# An antibody Fv against the anti-sigma factor antagonist of Desulfocurvibacter africanus

The target is the anti-sigma factor antagonist from Desulfocurvibacter africanus: MDMEDRKENGRLVIRVSGRLDSATAPRFEERLMAAISGGEKRIAVNFESLEYISSAGLRVLLKAARELKTAGGGLALCCMRDYIREVFDLSGFVSIIPVVATEGEALNKIG

The starting Fv, numbered sequentially along each chain, is: VH: EVQLQESGPSLVKPSQTLSLTCSVTGDSSPYDIWSWIRKFPGNKLEYMGYILWDGFTNYHPSLKSRISITRDTSKNQYYLQLNSVTTEDTATYYCASLIKGVWGAGTTVTVSS VL: DIVLTQSPATLSVTPGDSVSLSCRASQSVDNYLHWYQQKSHESPRLLIKYASTRESGIPSRFSGSGSGTDFTLSINSVETEDFGMYFCQQLYSLPNTFGGGTKLEIK

Every structure and outcome here is a computed prediction, and no binding has been measured.

## The contacts with target Tyr52, Ser55 and Asp89

Trial 1 swaps heavy Tyr31 to Gly, heavy Asp54 to Thr and light Asn96 to Leu, and is expected to hurt badly. In the starting design, the parent until a variant improves on it, heavy Tyr31 lies against target Tyr52, Tyr83 and Val87, while heavy Asp54 hydrogen-bonds to the backbone and side chain of target Ser55. The variant has no reliable placement, so losing the ring and the carboxylate is only a plausible cause.

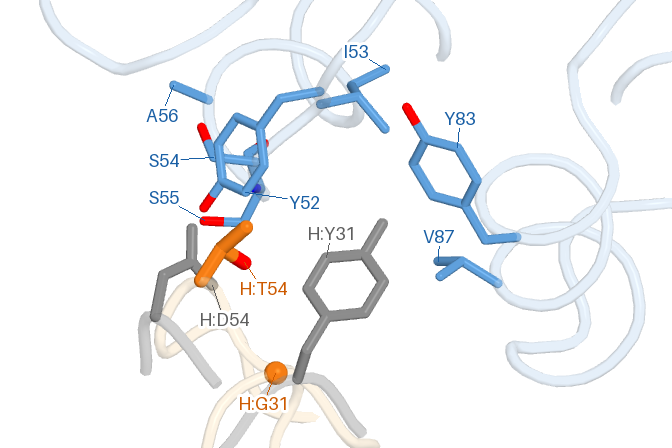
Heavy Tyr31 to Gly and Asp54 to Thr on the parent's pose near target Tyr52, Ser55 and Tyr83, with old side chains gray, new ones orange and target residues blue. Each close-up shows one of several predicted models, with close polar atoms joined by dashes; the description keeps to bonds found in a majority of the models.

Trial 2, heavy Leu52 to Pro, is predicted to be very harmful. The leucine only grazes target Leu58, yet without it the complex cannot be modelled with confidence. Proline restricts the backbone and may distort the loop that presents heavy Trp53, Asp54 and Phe56.

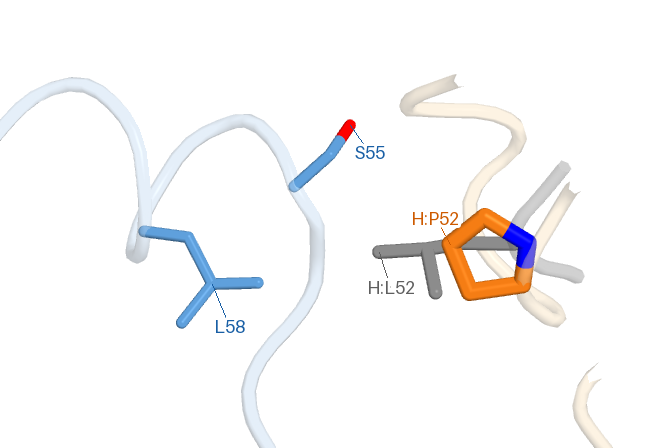
Heavy Leu52 to Pro, overlaid on the parent's pose beside target Ser55 and Leu58.

Trial 3 combines heavy Asp54 to Glu, light Tyr32 to Arg and light Tyr92 to Thr, and is computed to be unfavorable. The longer glutamate hydrogen-bonds to target Tyr52 instead of Ser55, and heavy Trp53 loses its own bond to that tyrosine. The arginine forms a salt bridge with target Asp89, but the threonine gives up target Val94 and Ser95. The new charge pair apparently cannot offset these losses.

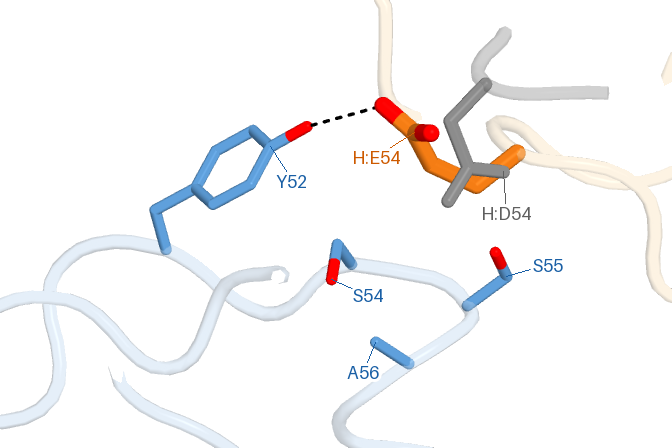
Heavy Asp54 to Glu, with target Tyr52, Ser54 and Ser55.

In trial 4, heavy Tyr31 to Lys is predicted to be harmless but no improvement, so the parent stays. Lysine keeps the contacts with target Tyr52 and Tyr83 and loses Val87. Its long aliphatic stem seems an adequate substitute for a ring against these two tyrosines.

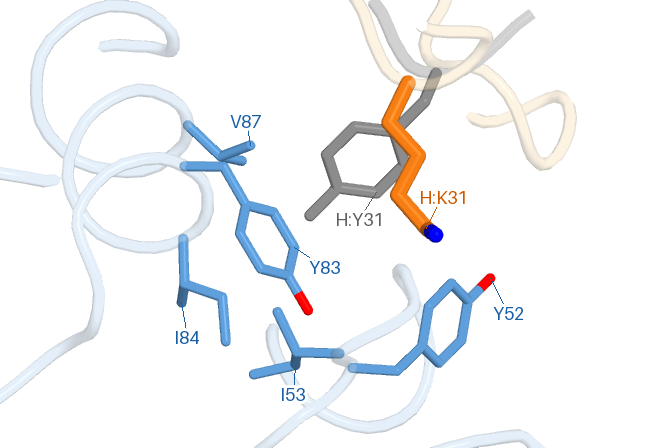
Heavy Tyr31 to Lys, among target Tyr52, Tyr83 and Val87.

Heavy Ile99 to Asn, light Tyr32 to Gln and light Ser93 to Lys make up trial 5, which is expected to hurt. The asparagine still meets target Glu86 and Leu90, but a polar amide is probably a poorer partner for leucine. The glutamine loses both the hydrogen bond to target Asp89 and the contact with Val94, while the lysine merely brushes target Ser95. New hydrogen bonds from heavy Tyr31 and light Tyr50 do not rescue the set.

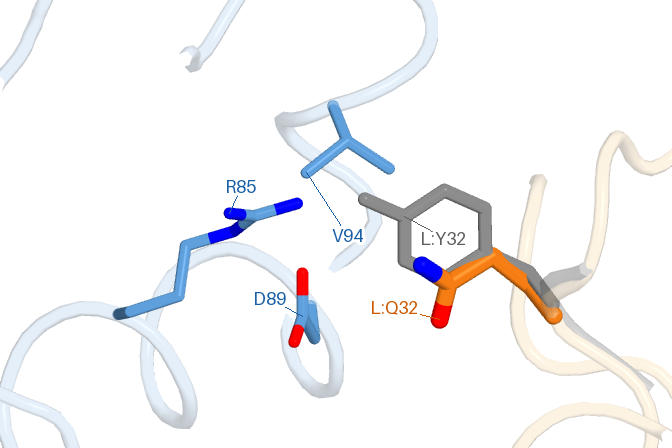
Light Tyr32 to Gln, facing target Arg85, Asp89 and Val94.

Trial 6 swaps heavy Tyr31 to Met, heavy Asp54 to Asn and light Tyr50 to Val, and is computed to be strongly unfavorable. No dependable complex emerges. The swaps remove the charge beside target Ser55 and the light-chain ring covering target Asp89 and Leu90. Either may matter more than heavy position 31, which tolerates lysine, but their effects cannot be separated.

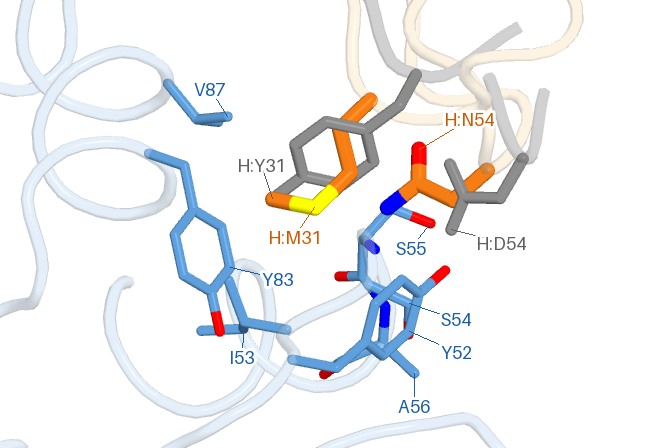
Heavy Asp54 to Asn and Tyr31 to Met on the parent's pose, near target Tyr52, Ser55 and Tyr83.

## The target backbone at Ile53 and from Leu90 to Ser95

Trial 7 swaps heavy Trp53 to Tyr, light Leu91 to Phe and light Asn96 to Lys. Together they are expected to help, and all three enter the parent. Heavy Tyr53 trades tryptophan's hydrogen bond to target Tyr52 for one to the backbone of target Ile53, while resting on target Tyr52 and Val87. Light Phe91 covers target Asp89 as well as Leu90. Light Lys96 hydrogen-bonds to the backbone of target Leu90, which the shorter asparagine scarcely reached. Better pairing with exposed backbone may explain the gain, although no swap is isolated.

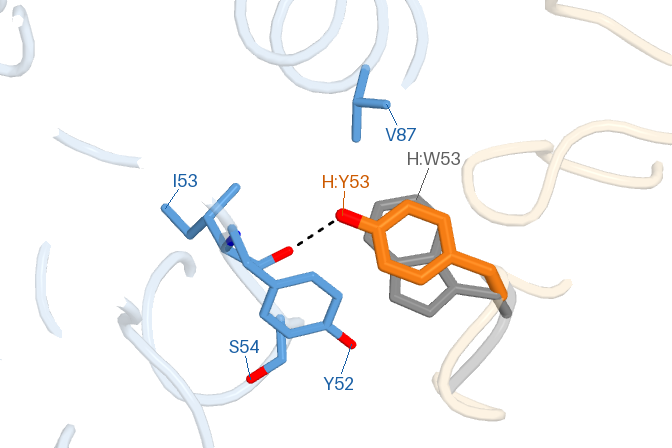
Heavy Trp53 to Tyr, beside target Tyr52, Ile53 and Val87.

In trial 8, light Tyr32 to Arg, light Tyr50 to Gly and light Tyr92 to Gln are predicted to be very harmful. Arginine again pairs with target Asp89, in place of the tyrosine's hydrogen bond to target Arg85. Glycine abandons target Asp89, and glutamine loses the close packing on target Val94 and Ser95, along with the hydrogen bonds to that serine. This surface seems to suit broad rings better than a single salt bridge.

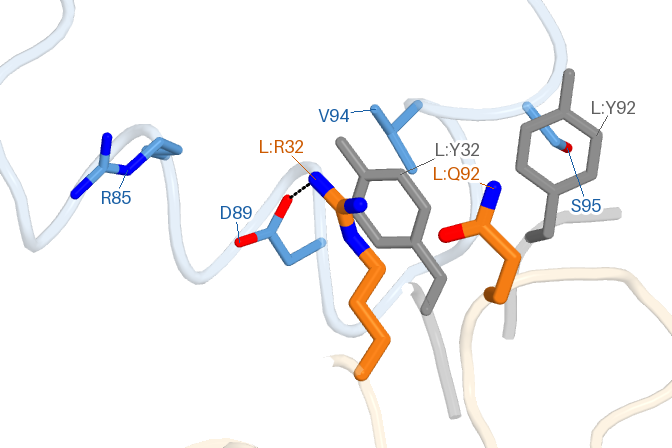
Light Tyr32 to Arg and Tyr92 to Gln, with target Arg85, Asp89, Val94 and Ser95.

Trial 9 introduces heavy Tyr31 to Val, heavy Leu52 to Thr and heavy Ile99 to Asn, and is expected to hurt greatly. Valine reaches target Val87 but leaves Tyr83, and threonine withdraws from target Ser55. Heavy Asn99 and Tyr53 both lose contact with target Val87. Smaller or more polar side chains probably cover this hydrophobic patch less well.

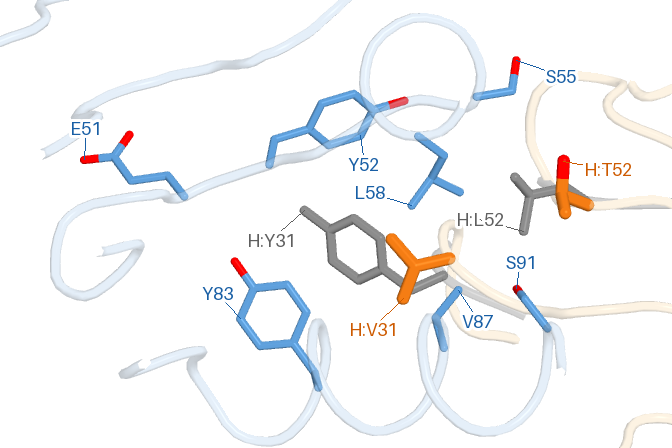
Heavy Tyr31 to Val and Leu52 to Thr, near target Tyr52, Ser55, Tyr83 and Val87.

Heavy Tyr50 to Arg, heavy Leu52 to Ile and light Tyr92 to Lys, in trial 10, are computed to be highly unfavorable. Both heavy positions keep their contacts, arginine with target Ser91 and isoleucine with target Ser55. The visible loss is at light position 92, where lysine only skims target Val94 and Ser95. The lost hydrogen bonds used the binder's backbone, which suggests that the tyrosine ring holds that backbone in place.

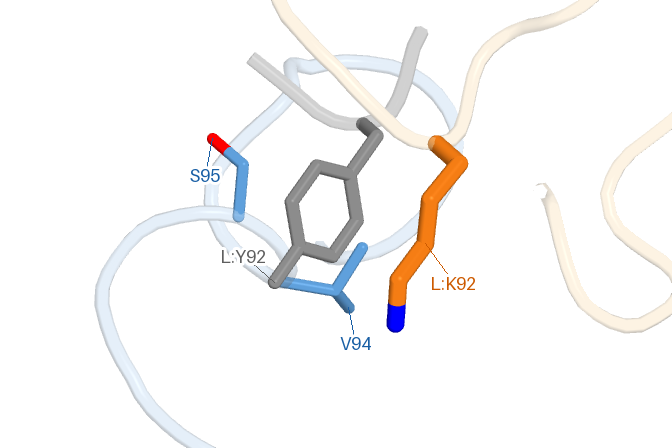
Light Tyr92 to Lys, opposite target Val94 and Ser95.

## The helical surface at target Leu58, Val87 and Leu90

Trial 11 swaps heavy Tyr31 to Lys, heavy Leu52 to Phe and light Asp30 to Glu. The set is predicted to be helpful and is carried forward. Where leucine rested on target Ser55 alone, phenylalanine spans target Ser54, Ser55, Leu58 and Val87. Heavy Lys31 stays against both target tyrosines and adds a hydrogen bond from its backbone to target Tyr83, while light position 30 makes no lasting contact before or after. Since the lysine alone was neutral in an earlier parent, the ring bridging two helices is the likeliest contributor, though it is not tested by itself.

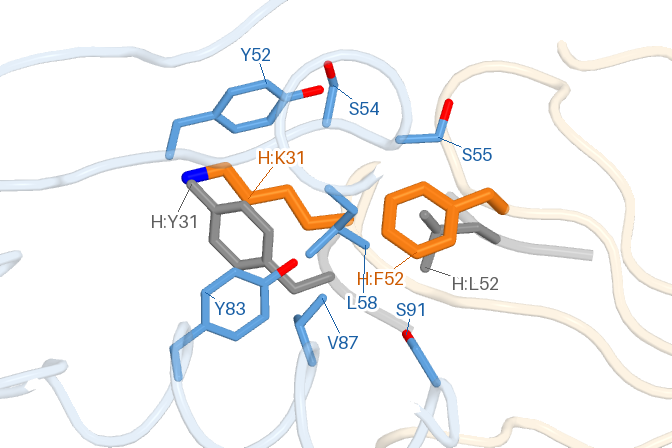
Heavy Leu52 to Phe and Tyr31 to Lys, with target Tyr52, Ser55, Leu58, Tyr83 and Val87.

The single swap of trial 12, light Phe91 to Val, is expected to hurt severely. The short, branched valine hardly reaches the target where the ring covered target Asp89 and Leu90. Light Tyr50 also loses its hold on target Asp89, so the phenylalanine may both fill space and support a neighbor.

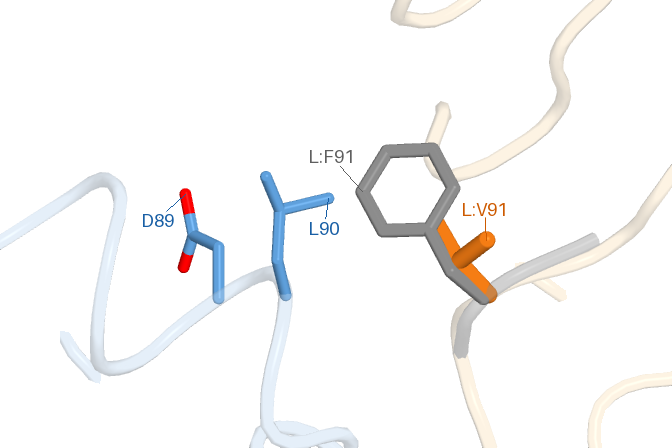
Light Phe91 to Val, next to target Asp89 and Leu90.

Trial 13 joins heavy Phe56 to Ala, light Phe91 to Trp and light Ser93 to Asp, and is predicted to be very harmful. Alanine gives up the ring's packing against target Ser55 and Arg59, and tryptophan keeps target Leu90 but loses Asp89. The new aspartate hydrogen-bonds to target Ser95, apparently too little to repay the lost aromatic contacts.

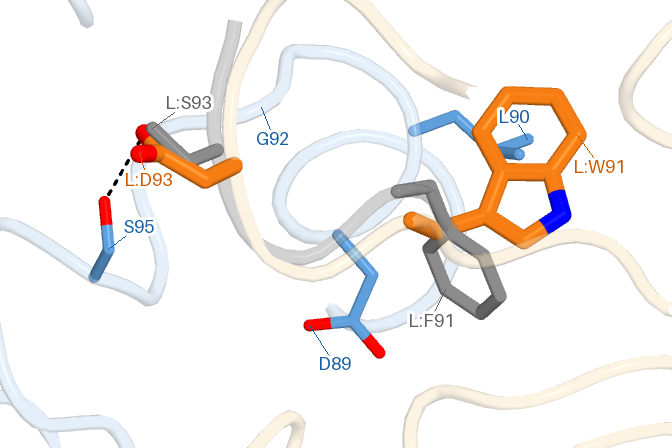
Light Phe91 to Trp and Ser93 to Asp, with target Asp89, Leu90, Gly92 and Ser95.

For trial 14, heavy Tyr53 to Leu, heavy Asp54 to Glu and light Ser93 to Asn are computed to be unfavorable. Leucine retains none of the tyrosine's contacts with target Tyr52, Ile53 and Val87. Glutamate bonds to the side chain of target Ser55 but, as in trial 3, misses its backbone, suggesting that aspartate's shorter reach fits better. A new hydrogen bond from light Asn93 to target Ser95 does not compensate.

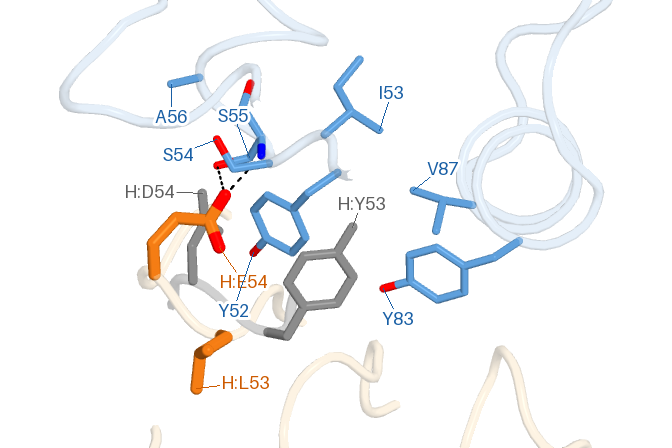
Heavy Asp54 to Glu and Tyr53 to Leu, along target Tyr52, Ile53, Ser55 and Val87.

Trial 15 swaps heavy Phe52 to Arg, light Leu94 to Trp and light Lys96 to Arg, and is expected to hurt badly. The variant's position on the target is uncertain, so explanations rest on the parent. Heavy Arg52 would bring charge against hydrophobic target Leu58 and Val87, tryptophan might crowd target Gly92 and Phe93, and light Arg96 might disturb the bond to the backbone of target Leu90.

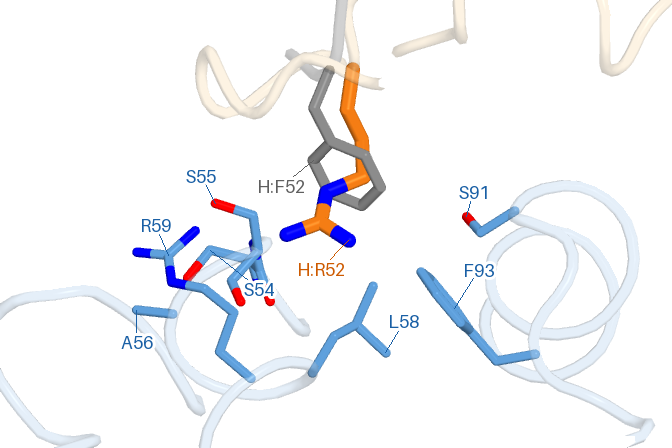
Heavy Phe52 to Arg, superimposed on the parent's pose near target Ser55, Leu58 and Arg59.

In trial 16, heavy Leu98 to Glu is computed to be favorable, and the swap is kept. Both side chains lie against target Leu90. Heavy Ile33 regains contact with that leucine, while heavy Asp54 loses its contact with target Ser54. These small shifts do not explain why an acid is preferred.

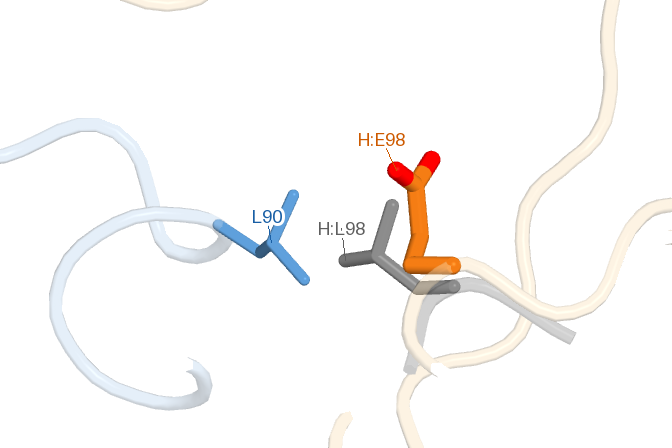
Heavy Leu98 to Glu, beside target Leu90.

Trial 17 swaps heavy Phe52 to Ser, heavy Phe56 to Tyr and light Tyr32 to Leu, and is predicted to be highly harmful. The Fv shifts on the target. Heavy Tyr56 now meets target Asp82 and Arg85 instead of Ser55 and Arg59, while the serine and leucine make only glancing contacts. Removing a ring from each chain plausibly undoes the parent's orientation.

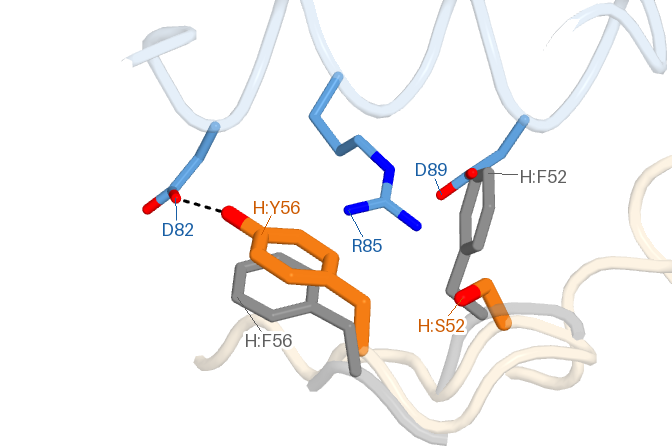
Heavy Phe52 to Ser and Phe56 to Tyr near target Asp82, Arg85 and Asp89, with the parent laid onto the variant's pose.

## The interface as a whole

The best design comes from trial 16 and is computed to be far more favorable than the start. It carries heavy Lys31, Phe52, Tyr53 and Glu98 with light Glu30, Phe91 and Lys96: VH: EVQLQESGPSLVKPSQTLSLTCSVTGDSSPKDIWSWIRKFPGNKLEYMGYIFYDGFTNYHPSLKSRISITRDTSKNQYYLQLNSVTTEDTATYYCASEIKGVWGAGTTVTVSS VL: DIVLTQSPATLSVTPGDSVSLSCRASQSVENYLHWYQQKSHESPRLLIKYASTRESGIPSRFSGSGSGTDFTLSINSVETEDFGMYFCQQFYSLPKTFGGGTKLEIK

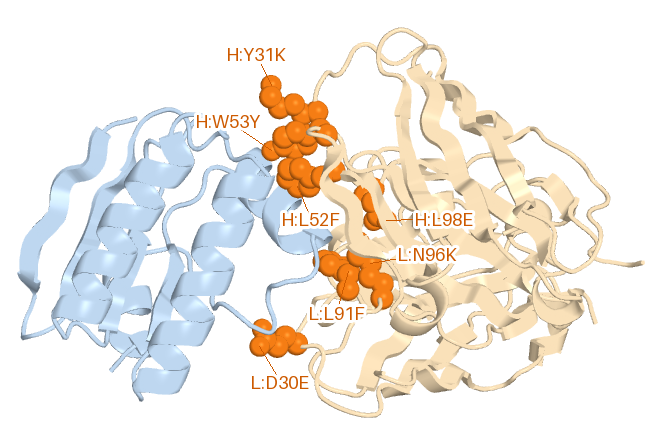
The final complex, with the target pale blue, the binder pale orange and the side chains that differ from the start as orange spheres.

The predictions favor aromatic cover across the target's two helices and adjoining loops. Heavy Phe52 and Tyr53 gather around target Val87, heavy Phe56 meets target Ser55 and Arg59, and heavy Tyr50 sits on target Ser91. Light Tyr32, Tyr50 and Phe91 surround target Asp89, and light Tyr92 holds target Val94 and Ser95. Of these, light Phe91 has the most direct support, since the others are judged from combined swaps.

They also favor polar groups that reach the target's backbone: a short acid at heavy position 54 for target Ser55, tyrosine at heavy position 53 for target Ile53, and lysine at light position 96 for target Leu90. Heavy position 31 accepts tyrosine or lysine, heavy position 99 appears to suit a hydrophobic side chain, and heavy position 98 prefers glutamate to leucine for reasons that remain unclear.

The predictions disfavor proline at heavy position 52 and valine at light position 91. With less certainty, they disfavor small polar or charged residues at heavy position 52, and trading interface rings for a lone salt bridge or hydrogen bond.